# Side-chain requirements of a minibinder for a DUF6968 protein

A site that combines a β-strand with a neighbouring helical surface poses a double chemical problem. The backbone of the strand needs hydrogen-bond partners in a fixed geometry, while the nonpolar side chains beside it must be covered without stranding nearby charges away from water. The target here, a DUF6968 domain-containing protein from Hyphomicrobiales, presents such a site to a minibinder of 68 residues.

Target sequence: MTRTLRLSDEAATAITVRVFMPVQEDGDWSCAFSIGWPEQTLKRKIFGIDAIQSLELALRMIGTELYASEYHKAGRLIWLRPGAGYGFPVPNIIRDTLIGEDRDYL

Starting binder sequence: SKLIIKEDGNDIILKSKNGSTDDLLFLIVYYIVRNLESQGEAGTERVIKKKKRMKKKYPEQYDEMFLQ

Here is the predicted structure of the unmutated complex.
């Protein structure tokens, strides 16, 4: 599963977010994801008690990574349009970081 | 400890021995705070605010990861 974000630079650089199918390993479930930053692809894996928990938490971890990034801080990260958010949730204790439609819908 | 962050090459793995959703939500925020601090943002308002919220909502997990 993928979502493509863009930077607001002259190249409209693509930032590909990949979420992988949860798999059972080590007696638990894991969900891997990657974020294709220009300087380095960031890879993460989060374990949950079942496939749905691992997937839900992976989506929240993606949201957290995007909102903490220097690209978001600089106002350069875009999914649908500037300031609209990225369509990924965050843990509730940091939901005040959400912008635009993310704040309304997530 | 119940809370596990593992670095395996470029991969970061978050895990809780009990499978607790609260533990994993805490770990997501904890990992980001640790990264912000290593990037020179220790003592900034956005880091201090996140740490205060983690302590308030997840006091046992906070004590395990920050006060040990």
């Amino acid at each position: 599963m993928t979502r493509t974000l863009r930077l607001s630079d002259e190249a409209a650089t693509a930032i590909t977010v990949r979420v992988f199918m949860p798999v059972q390993e080590d007696g638990d479930w894991s969900c891997a994801f990657s974020i294709g930053w220009p300087e380095q692809t960031l890879k993460r894996k989060i374990f949950g008690i079942d496939a749905i928990q691992s997937l839900e938490l992976a989506l929240r971890m993606i949201g957290t990574e995007l909102y903490a990034s220097e690209y978001h801080k600089a106002g350069r990260l875009i999914w649908l349009r500037p300031g609209a958010g990225y369509g990924f949730p965050v843990p509730n204790i940091i939901r005040d970081t959400l912008i635009g439609e993310d704040r309304d819908y997530l | 400890s119940k809370l596990i962050i593992k670095e395996d090459g470029n991969d970061i793995i978050l895990k809780s021995k009990n499978g607790s959703t609260d533990d994993l939500l805490f770990l997501i925020v904890y990992y980001i705070v640790r990264n912000l601090e290593s990037q020179g943002e220790a003592g900034t308002e956005r880091v201090i605010k996140k740490k205060k919220r983690m302590k308030k909502k997840y006091p046992e997990q906070y004590d395990e990861m920050f006060l040990q």

Nothing below rests on a binding measurement, as all structures and outcomes are computed. In the starting model, strand 2 of the binder pairs with the target strand from K43 to F47, helix 1 lies across target L57, M61, T64 and A68, and helix 2 reaches the target loop bearing I93 and I94. Each round applies one or more swaps to the template, the best binder so far.

## The paired strand and adjoining core

Round 1 introduces I13→T, which in silico should raise affinity for the target. Like isoleucine, threonine rests against target K45 and F47 from strand 2. It keeps the β-branching that suits a strand and adds a hydroxyl, perhaps a better match beside a lysine. Elsewhere, binder Y31 exchanges its packing against target R44 for a hydrogen bond to E65, and binder G19 loses its bond to target Q53, so the source of the gain is uncertain. T13 enters the template.

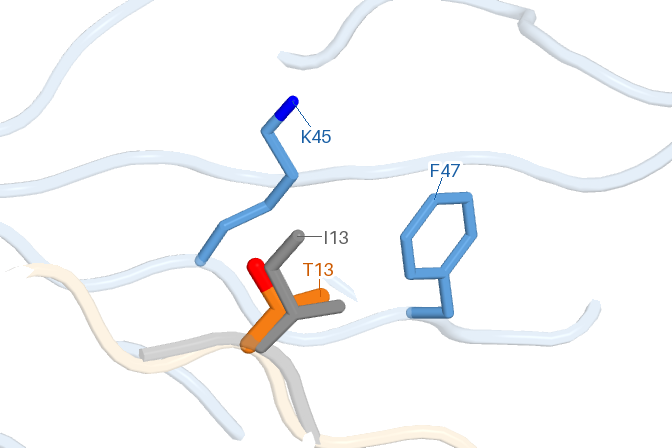
The I13→T swap beside target K45 and F47, with the old side chain in gray, the new one in orange and target residues in blue. Dashes in these pictures mark polar contacts in a single prediction; the description keeps to bonds found in a majority of the models.

In round 2, the I12→Q/L14→E/I28→M variant looks, in prediction, like a far worse binder than the template. It cannot be placed reliably on the target. In the template, binder I12 and L14 supply the strand pairing, and L14 joins I28 of helix 1 in covering target I46 and M61. A carboxylate at position 14 is plausibly costly in these nonpolar surroundings, although the three swaps are not separated.

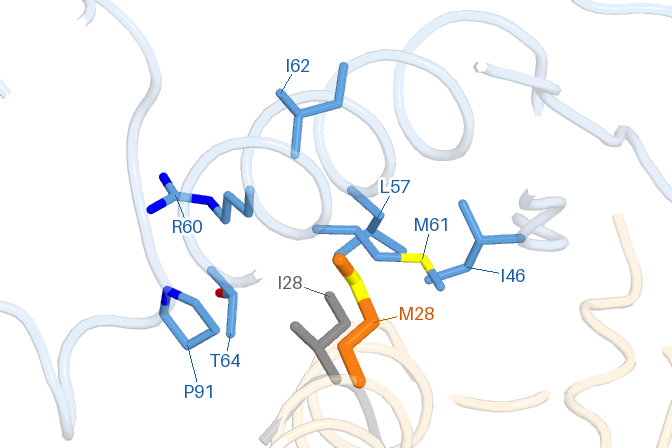
I28→M, with the variant laid onto the earlier design's pose, among target I46, L57, M61, T64 and P91.

With K15→I in round 3, computed affinity declines steeply relative to the template. Both side chains lie against target F47 from strand 2, and binder Y31 moves from its bond with target E65 back to packing against R44. These small shifts do not explain so large a loss.

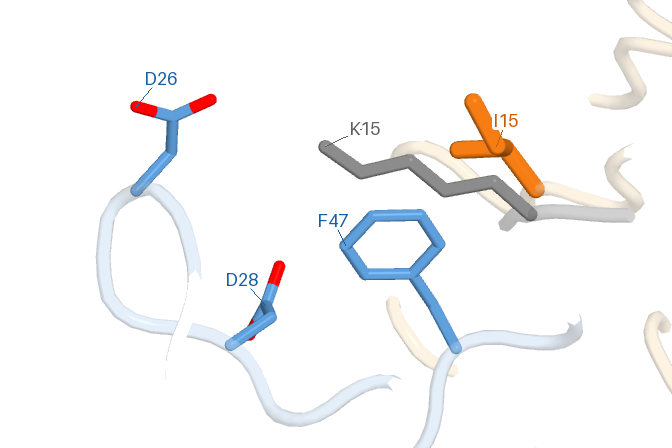
K15→I with target D26, D28 and F47.

## The flanks of the helical interface

Under Y58→F in round 4, the predicted interaction is essentially undisturbed, and the template is retained. Either ring in this binder loop contacts target I93, suggesting that the hydroxyl is dispensable. Binder Y31 loses its packing with target M61 and its bond to E65, and binder K49 its salt bridge to target D96, at no evident cost.

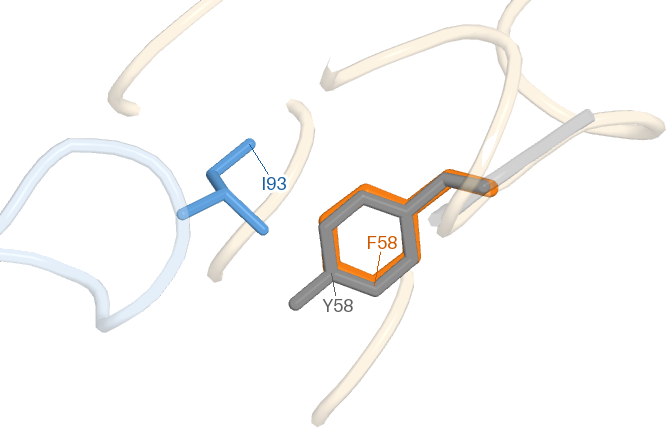
Y58→F next to target I93.

Round 5 tests Y31→V, which in silico should not appreciably alter affinity. The tyrosine, on helix 1, lies against target M61 and E65 and hydrogen-bonds to the latter, whereas valine only grazes E65. The tyrosine's contacts therefore seem to contribute little net stability, though the template keeps it.

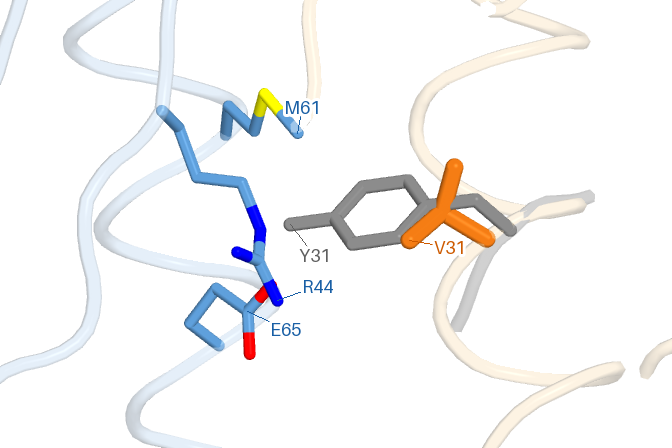
Y31→V near target R44, M61 and E65.

The R53→N variant of round 6 is modelled as neither a better nor a worse binder than the template and is not adopted. On helix 2, asparagine preserves the arginine's hydrogen bond to the backbone of target I93, but gives up the packing against that residue and the salt bridge to D96. Ion pairs at a protein surface compete with water, which may be why this one appears expendable.

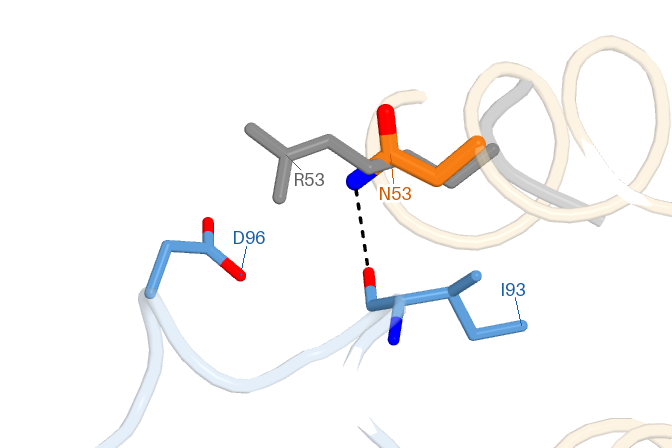
R53→N with target I93 and D96.

## The nonpolar face of helix 1 and the strand beside it

Round 7 combines D11→Y/I12→P/V29→L, and computed affinity falls far below that of the template. On strand 2, tyrosine extends the aspartate's contact with target K43 to A32, R44 and K45. On helix 1, leucine meets target P91, I93 and I94 just as valine does. Proline, however, has no amide hydrogen, and position 12 loses its backbone bond to target K43 while keeping that to K45. Frayed pairing is a likely cause, though the other swaps may share responsibility.

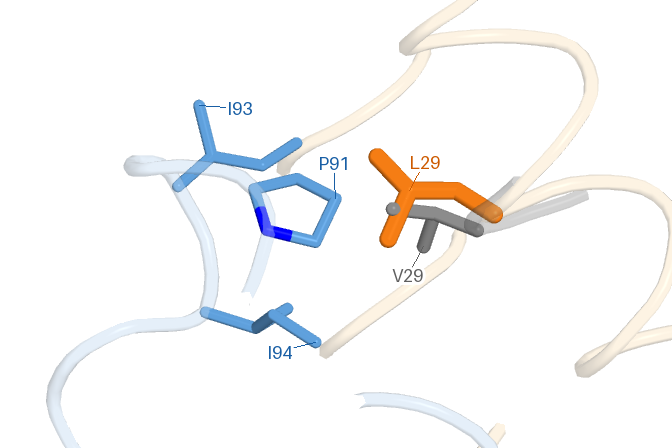
V29→L facing target P91, I93 and I94.

With I28→L/V29→M/K50→L in round 8, the predicted interaction is severely undermined, and no dependable binding geometry emerges. In the template, binder I28 sits among target I46, L57, R60, M61, T64 and P91, binder V29 meets the adjacent target loop, and binder K50 touches target I94. Since both helix 1 swaps conserve hydrophobicity, a mismatch of shape is a reasonable but unproven reading.

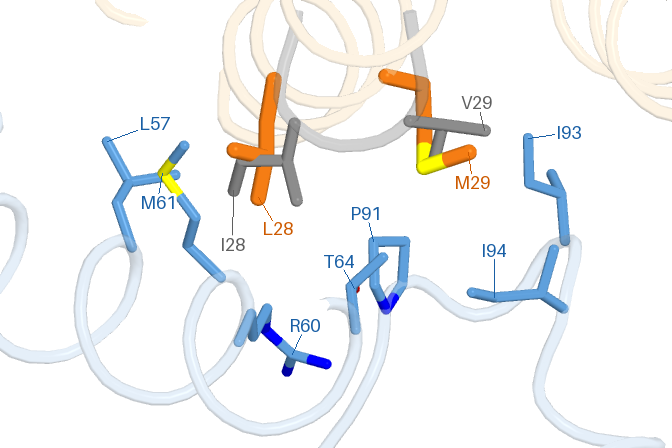
I28→L/V29→M with target L57, M61, T64, P91, I93 and I94.

In round 9, L24→R/I28→M/Y31→L should, in silico, greatly lower affinity. Binder L24 covers target I46 and L57, whereas arginine leaves I46 to form a salt bridge with target D28 and a hydrogen bond to the backbone of F47. Methionine lacks the isoleucine's contact with target T64, and leucine at position 31 loses the bond to target E65 and only skims M61. The new polar contacts apparently cannot repay the disturbed packing, and the template still carries only the round 1 swap.

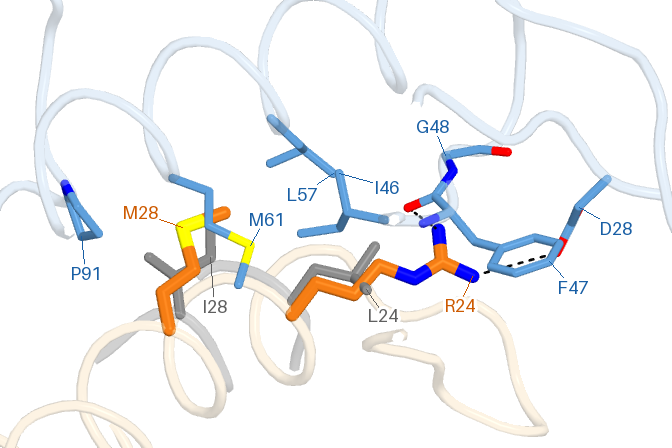
L24→R/I28→M among target D28, I46, F47, L57, M61 and P91.

## The C-terminal half of helix 1

The N35→K variant of round 10 looks, by computation, like a better binder than the template. Asparagine makes no persistent contact with the target, while the longer, cationic lysine forms a salt bridge with target E65. It also approaches target R44, but the attraction presumably outweighs that repulsion. Binder L36 comes to rest on target A68 as well, and K35 is carried forward.

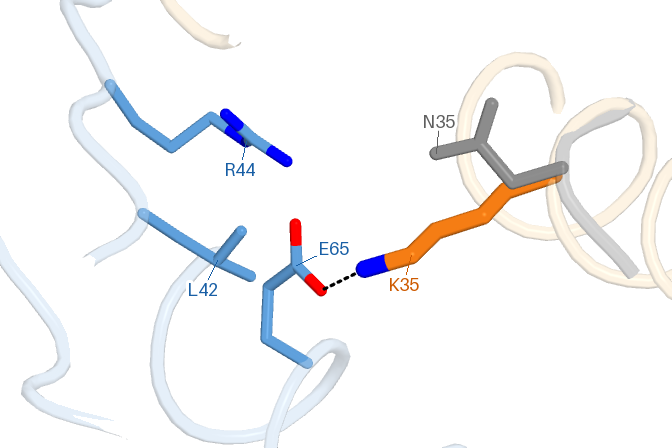
N35→K near target L42, R44 and E65.

Round 11 applies Y31→V/I32→F/K50→L, and predicted affinity improves over the template. Valine surrenders the tyrosine's current contacts with target R44 and M61. At position 32, phenylalanine keeps target T64 and A68 and reaches I94 in place of E65, while leucine on helix 2 takes over the lysine's contact with I94. Binder K35 and Q39 gain contacts with target A68 as binder L36 and R46 lose theirs, and binder G19 regains target Q53. A ring spanning the target's helix and loop could explain the gain, but it is not tested alone. All three swaps join the template.

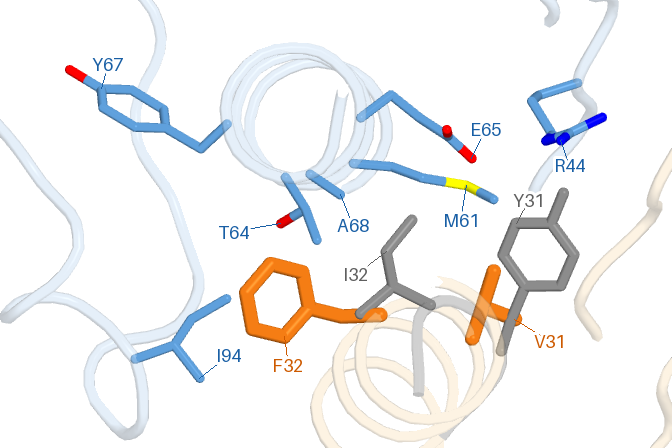
Y31→V/I32→F with target R44, M61, T64, E65, A68 and I94.

## The strand surface and the region around target I94

Under N10→G/I12→V/K15→M in round 12, the modelled interaction is largely undisturbed, so the template stands. Glycine, in the binder loop, loses the asparagine's contact with target Q40 but keeps the backbone hydrogen bond to R44. Valine maintains the pairing with target K43 and K45, and methionine replaces lysine against F47. Set beside round 3, this suggests that position 15 prefers a long, unbranched side chain and need not be charged.

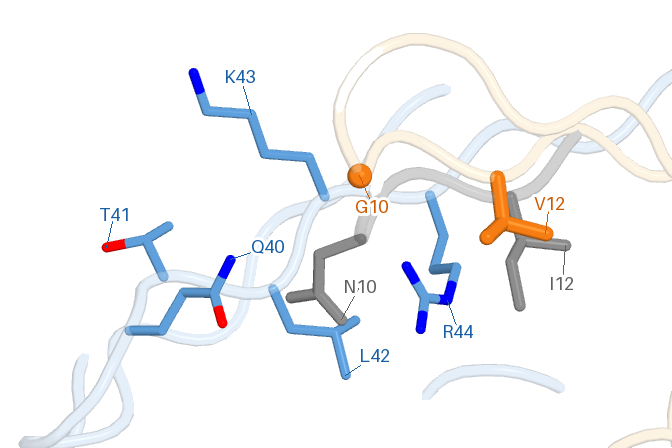
N10→G/I12→V along target Q40 to R44.

Round 13 makes the swap L50→F, which in silico should leave affinity about where it is. Both residues contact target I94 from helix 2, and the ring finds no additional partner, so the extra bulk seems to offer little. Leucine stays.

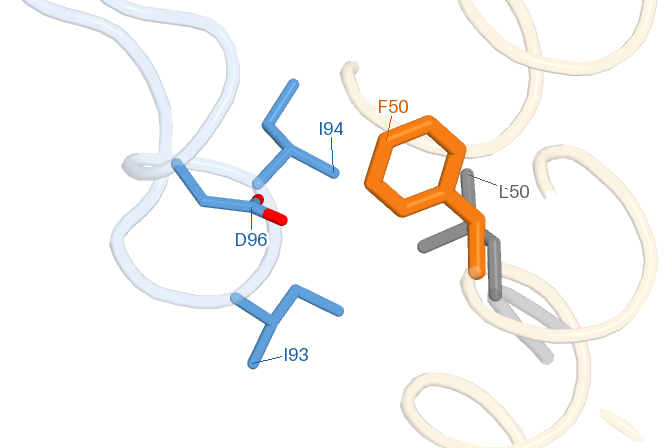
L50→F beside target I93, I94 and D96.

In round 14, the D11→S/I12→L/F32→W variant is predicted to be a worse binder than the template. Serine loosens the aspartate's contact with target K43, leucine preserves the strand pairing, and tryptophan covers target T64, A68 and I94 as phenylalanine does. Binder K35, however, loses its salt bridge to target E65 and its contact with A68, possibly displaced by the larger ring one helical turn away.

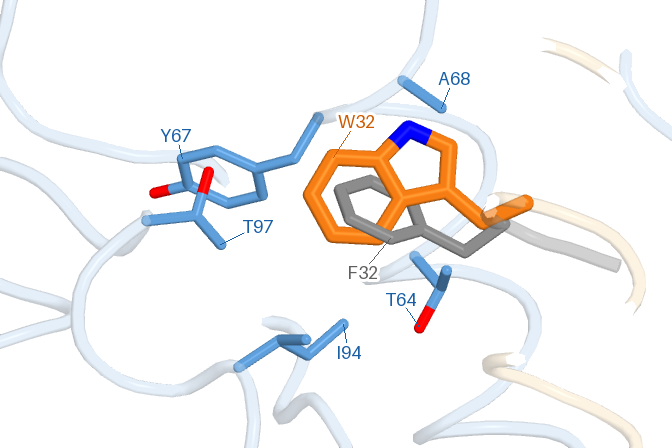
F32→W among target T64, Y67, A68, I94 and T97.

With D11→S alone in round 15, computed affinity is on par with the template, which is kept. Serine again only brushes target K43 and R44, while binder N10 gains hydrogen bonds to the backbone of target T41 and K43. The loss in round 14 thus more probably involves position 12 or 32.

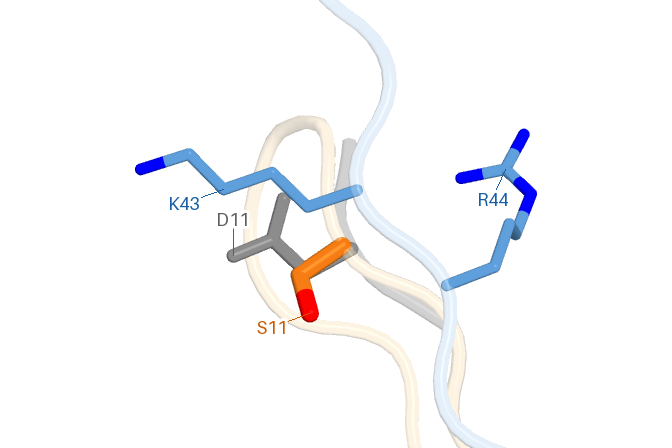
D11→S next to target K43 and R44.

## Contacts along the target helix from M61 to A68

Due to L14→K in round 16, the predicted interaction is badly undermined. Leucine pairs through its backbone with target K45 and F47 and sets its side chain against I46 and M61, whereas lysine holds no lasting contact. The damage spreads, with binder I12 losing its bond to target K43 and binder N10 releasing target Q40 and R44. Taken with round 2, this suggests that the patch tolerates neither sign of charge, and that strand pairing depends on a nonpolar anchor here.

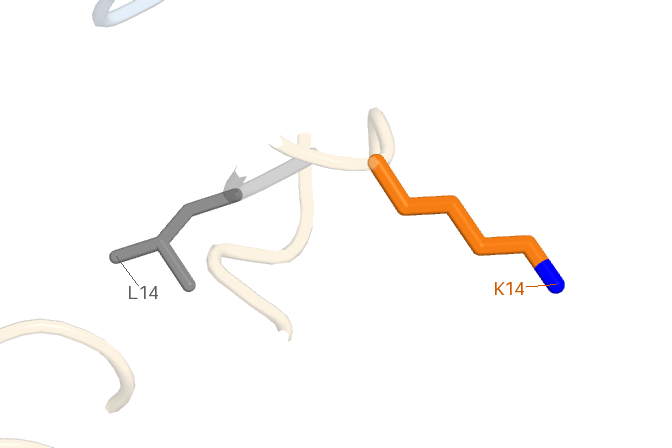
L14→K, with the old binder laid onto the new pose and no target residue close enough to be drawn.

Round 17 introduces F32→R, which in silico should lower affinity. Arginine still lies along target T64 and A68 but does not reach I94, and binder K35 again loses target E65 and A68. Both arginine and tryptophan at this position thus coincide with the loss of the neighbouring salt bridge, suggesting that phenylalanine fills the site while leaving K35 in place.

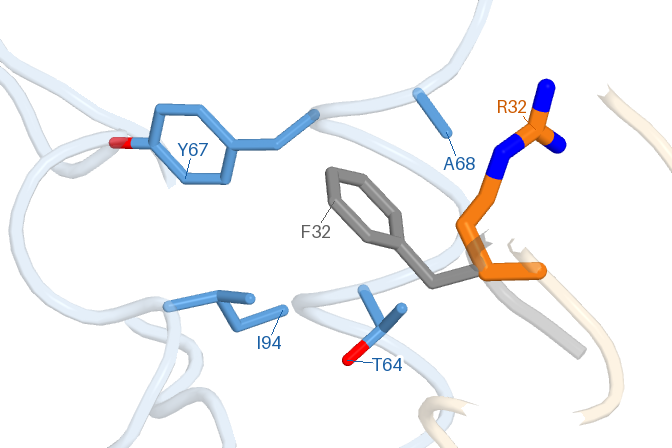
F32→R with target T64, Y67, A68 and I94.

The L36→I variant of round 18 looks neither better nor worse than the template in prediction, and is not retained. Isoleucine touches target A68 from helix 1, where leucine has no stable contact. Binder F32 and K35 already cover that alanine, perhaps leaving little to gain.

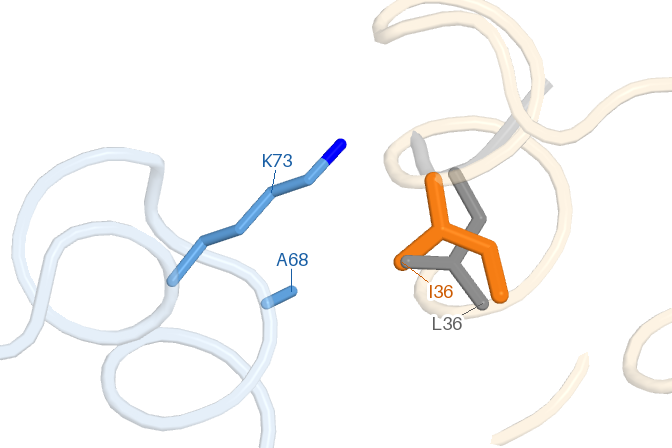
L36→I near target A68 and K73.

For I12→L/I28→V/R53→K in round 19, computed affinity is level with the template, which is unchanged. Leucine keeps the pairing with target K43 and K45. Valine retains target M61, T64 and P91 but falls short of I46 and L57, and lysine reduces the arginine's interactions with target I93 and D96 to glancing contact. Since methionine and leucine at position 28 occur only in much poorer variants, β-branching may matter more there than size, although all these swaps come in combination with others.

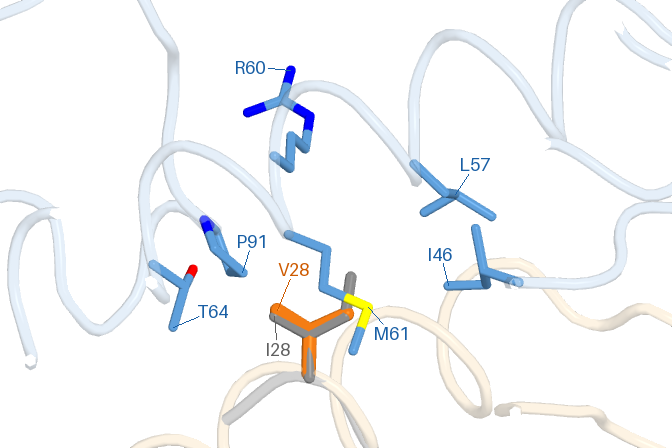
I28→V among target I46, L57, R60, M61, T64 and P91.

## The interface as a whole

The best design is the template from round 11, which carries I13→T/Y31→V/I32→F/N35→K/K50→L. It is predicted to bind far better than the starting design, and its interface is modelled with confidence.

Final binder sequence: SKLIIKEDGNDITLKSKNGSTDDLLFLIVYVFVRKLESQGEAGTERVIKLKKRMKKKYPEQYDEMFLQ

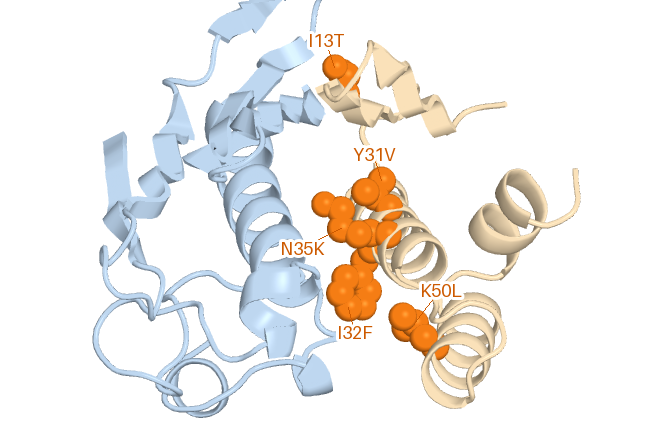
The final complex, with the target in pale blue, the binder in pale orange and the side chains that differ from the start as orange spheres.

The predictions favor a binder whose positions 12 and 14 pair with the backbone of target K43, K45 and F47. Position 14 calls for a nonpolar anchor such as leucine over target I46 and M61, while position 12 accepts isoleucine, valine or leucine. Threonine is preferred to isoleucine at 13, and lysine or methionine suits 15.

On helix 1, the favored arrangement keeps L24, L25, a β-branched residue at 28 and V29 over the target's nonpolar surface around L57, M61 and P91. It adds a lysine at 35 for target E65 and, in company with V31 and L50, a phenylalanine at 32 spanning target T64, A68 and I94. Binder positions 11, 31, 36, 50, 53 and 58 appear more permissive, each accepting a single swap with little predicted effect.

The predictions argue against charge at 14, isoleucine at 15 and arginine at 32. On the weaker evidence of combined swaps, they also disfavor proline at 12, arginine at 24, leucine or methionine at 28 and 29, and tryptophan at 32.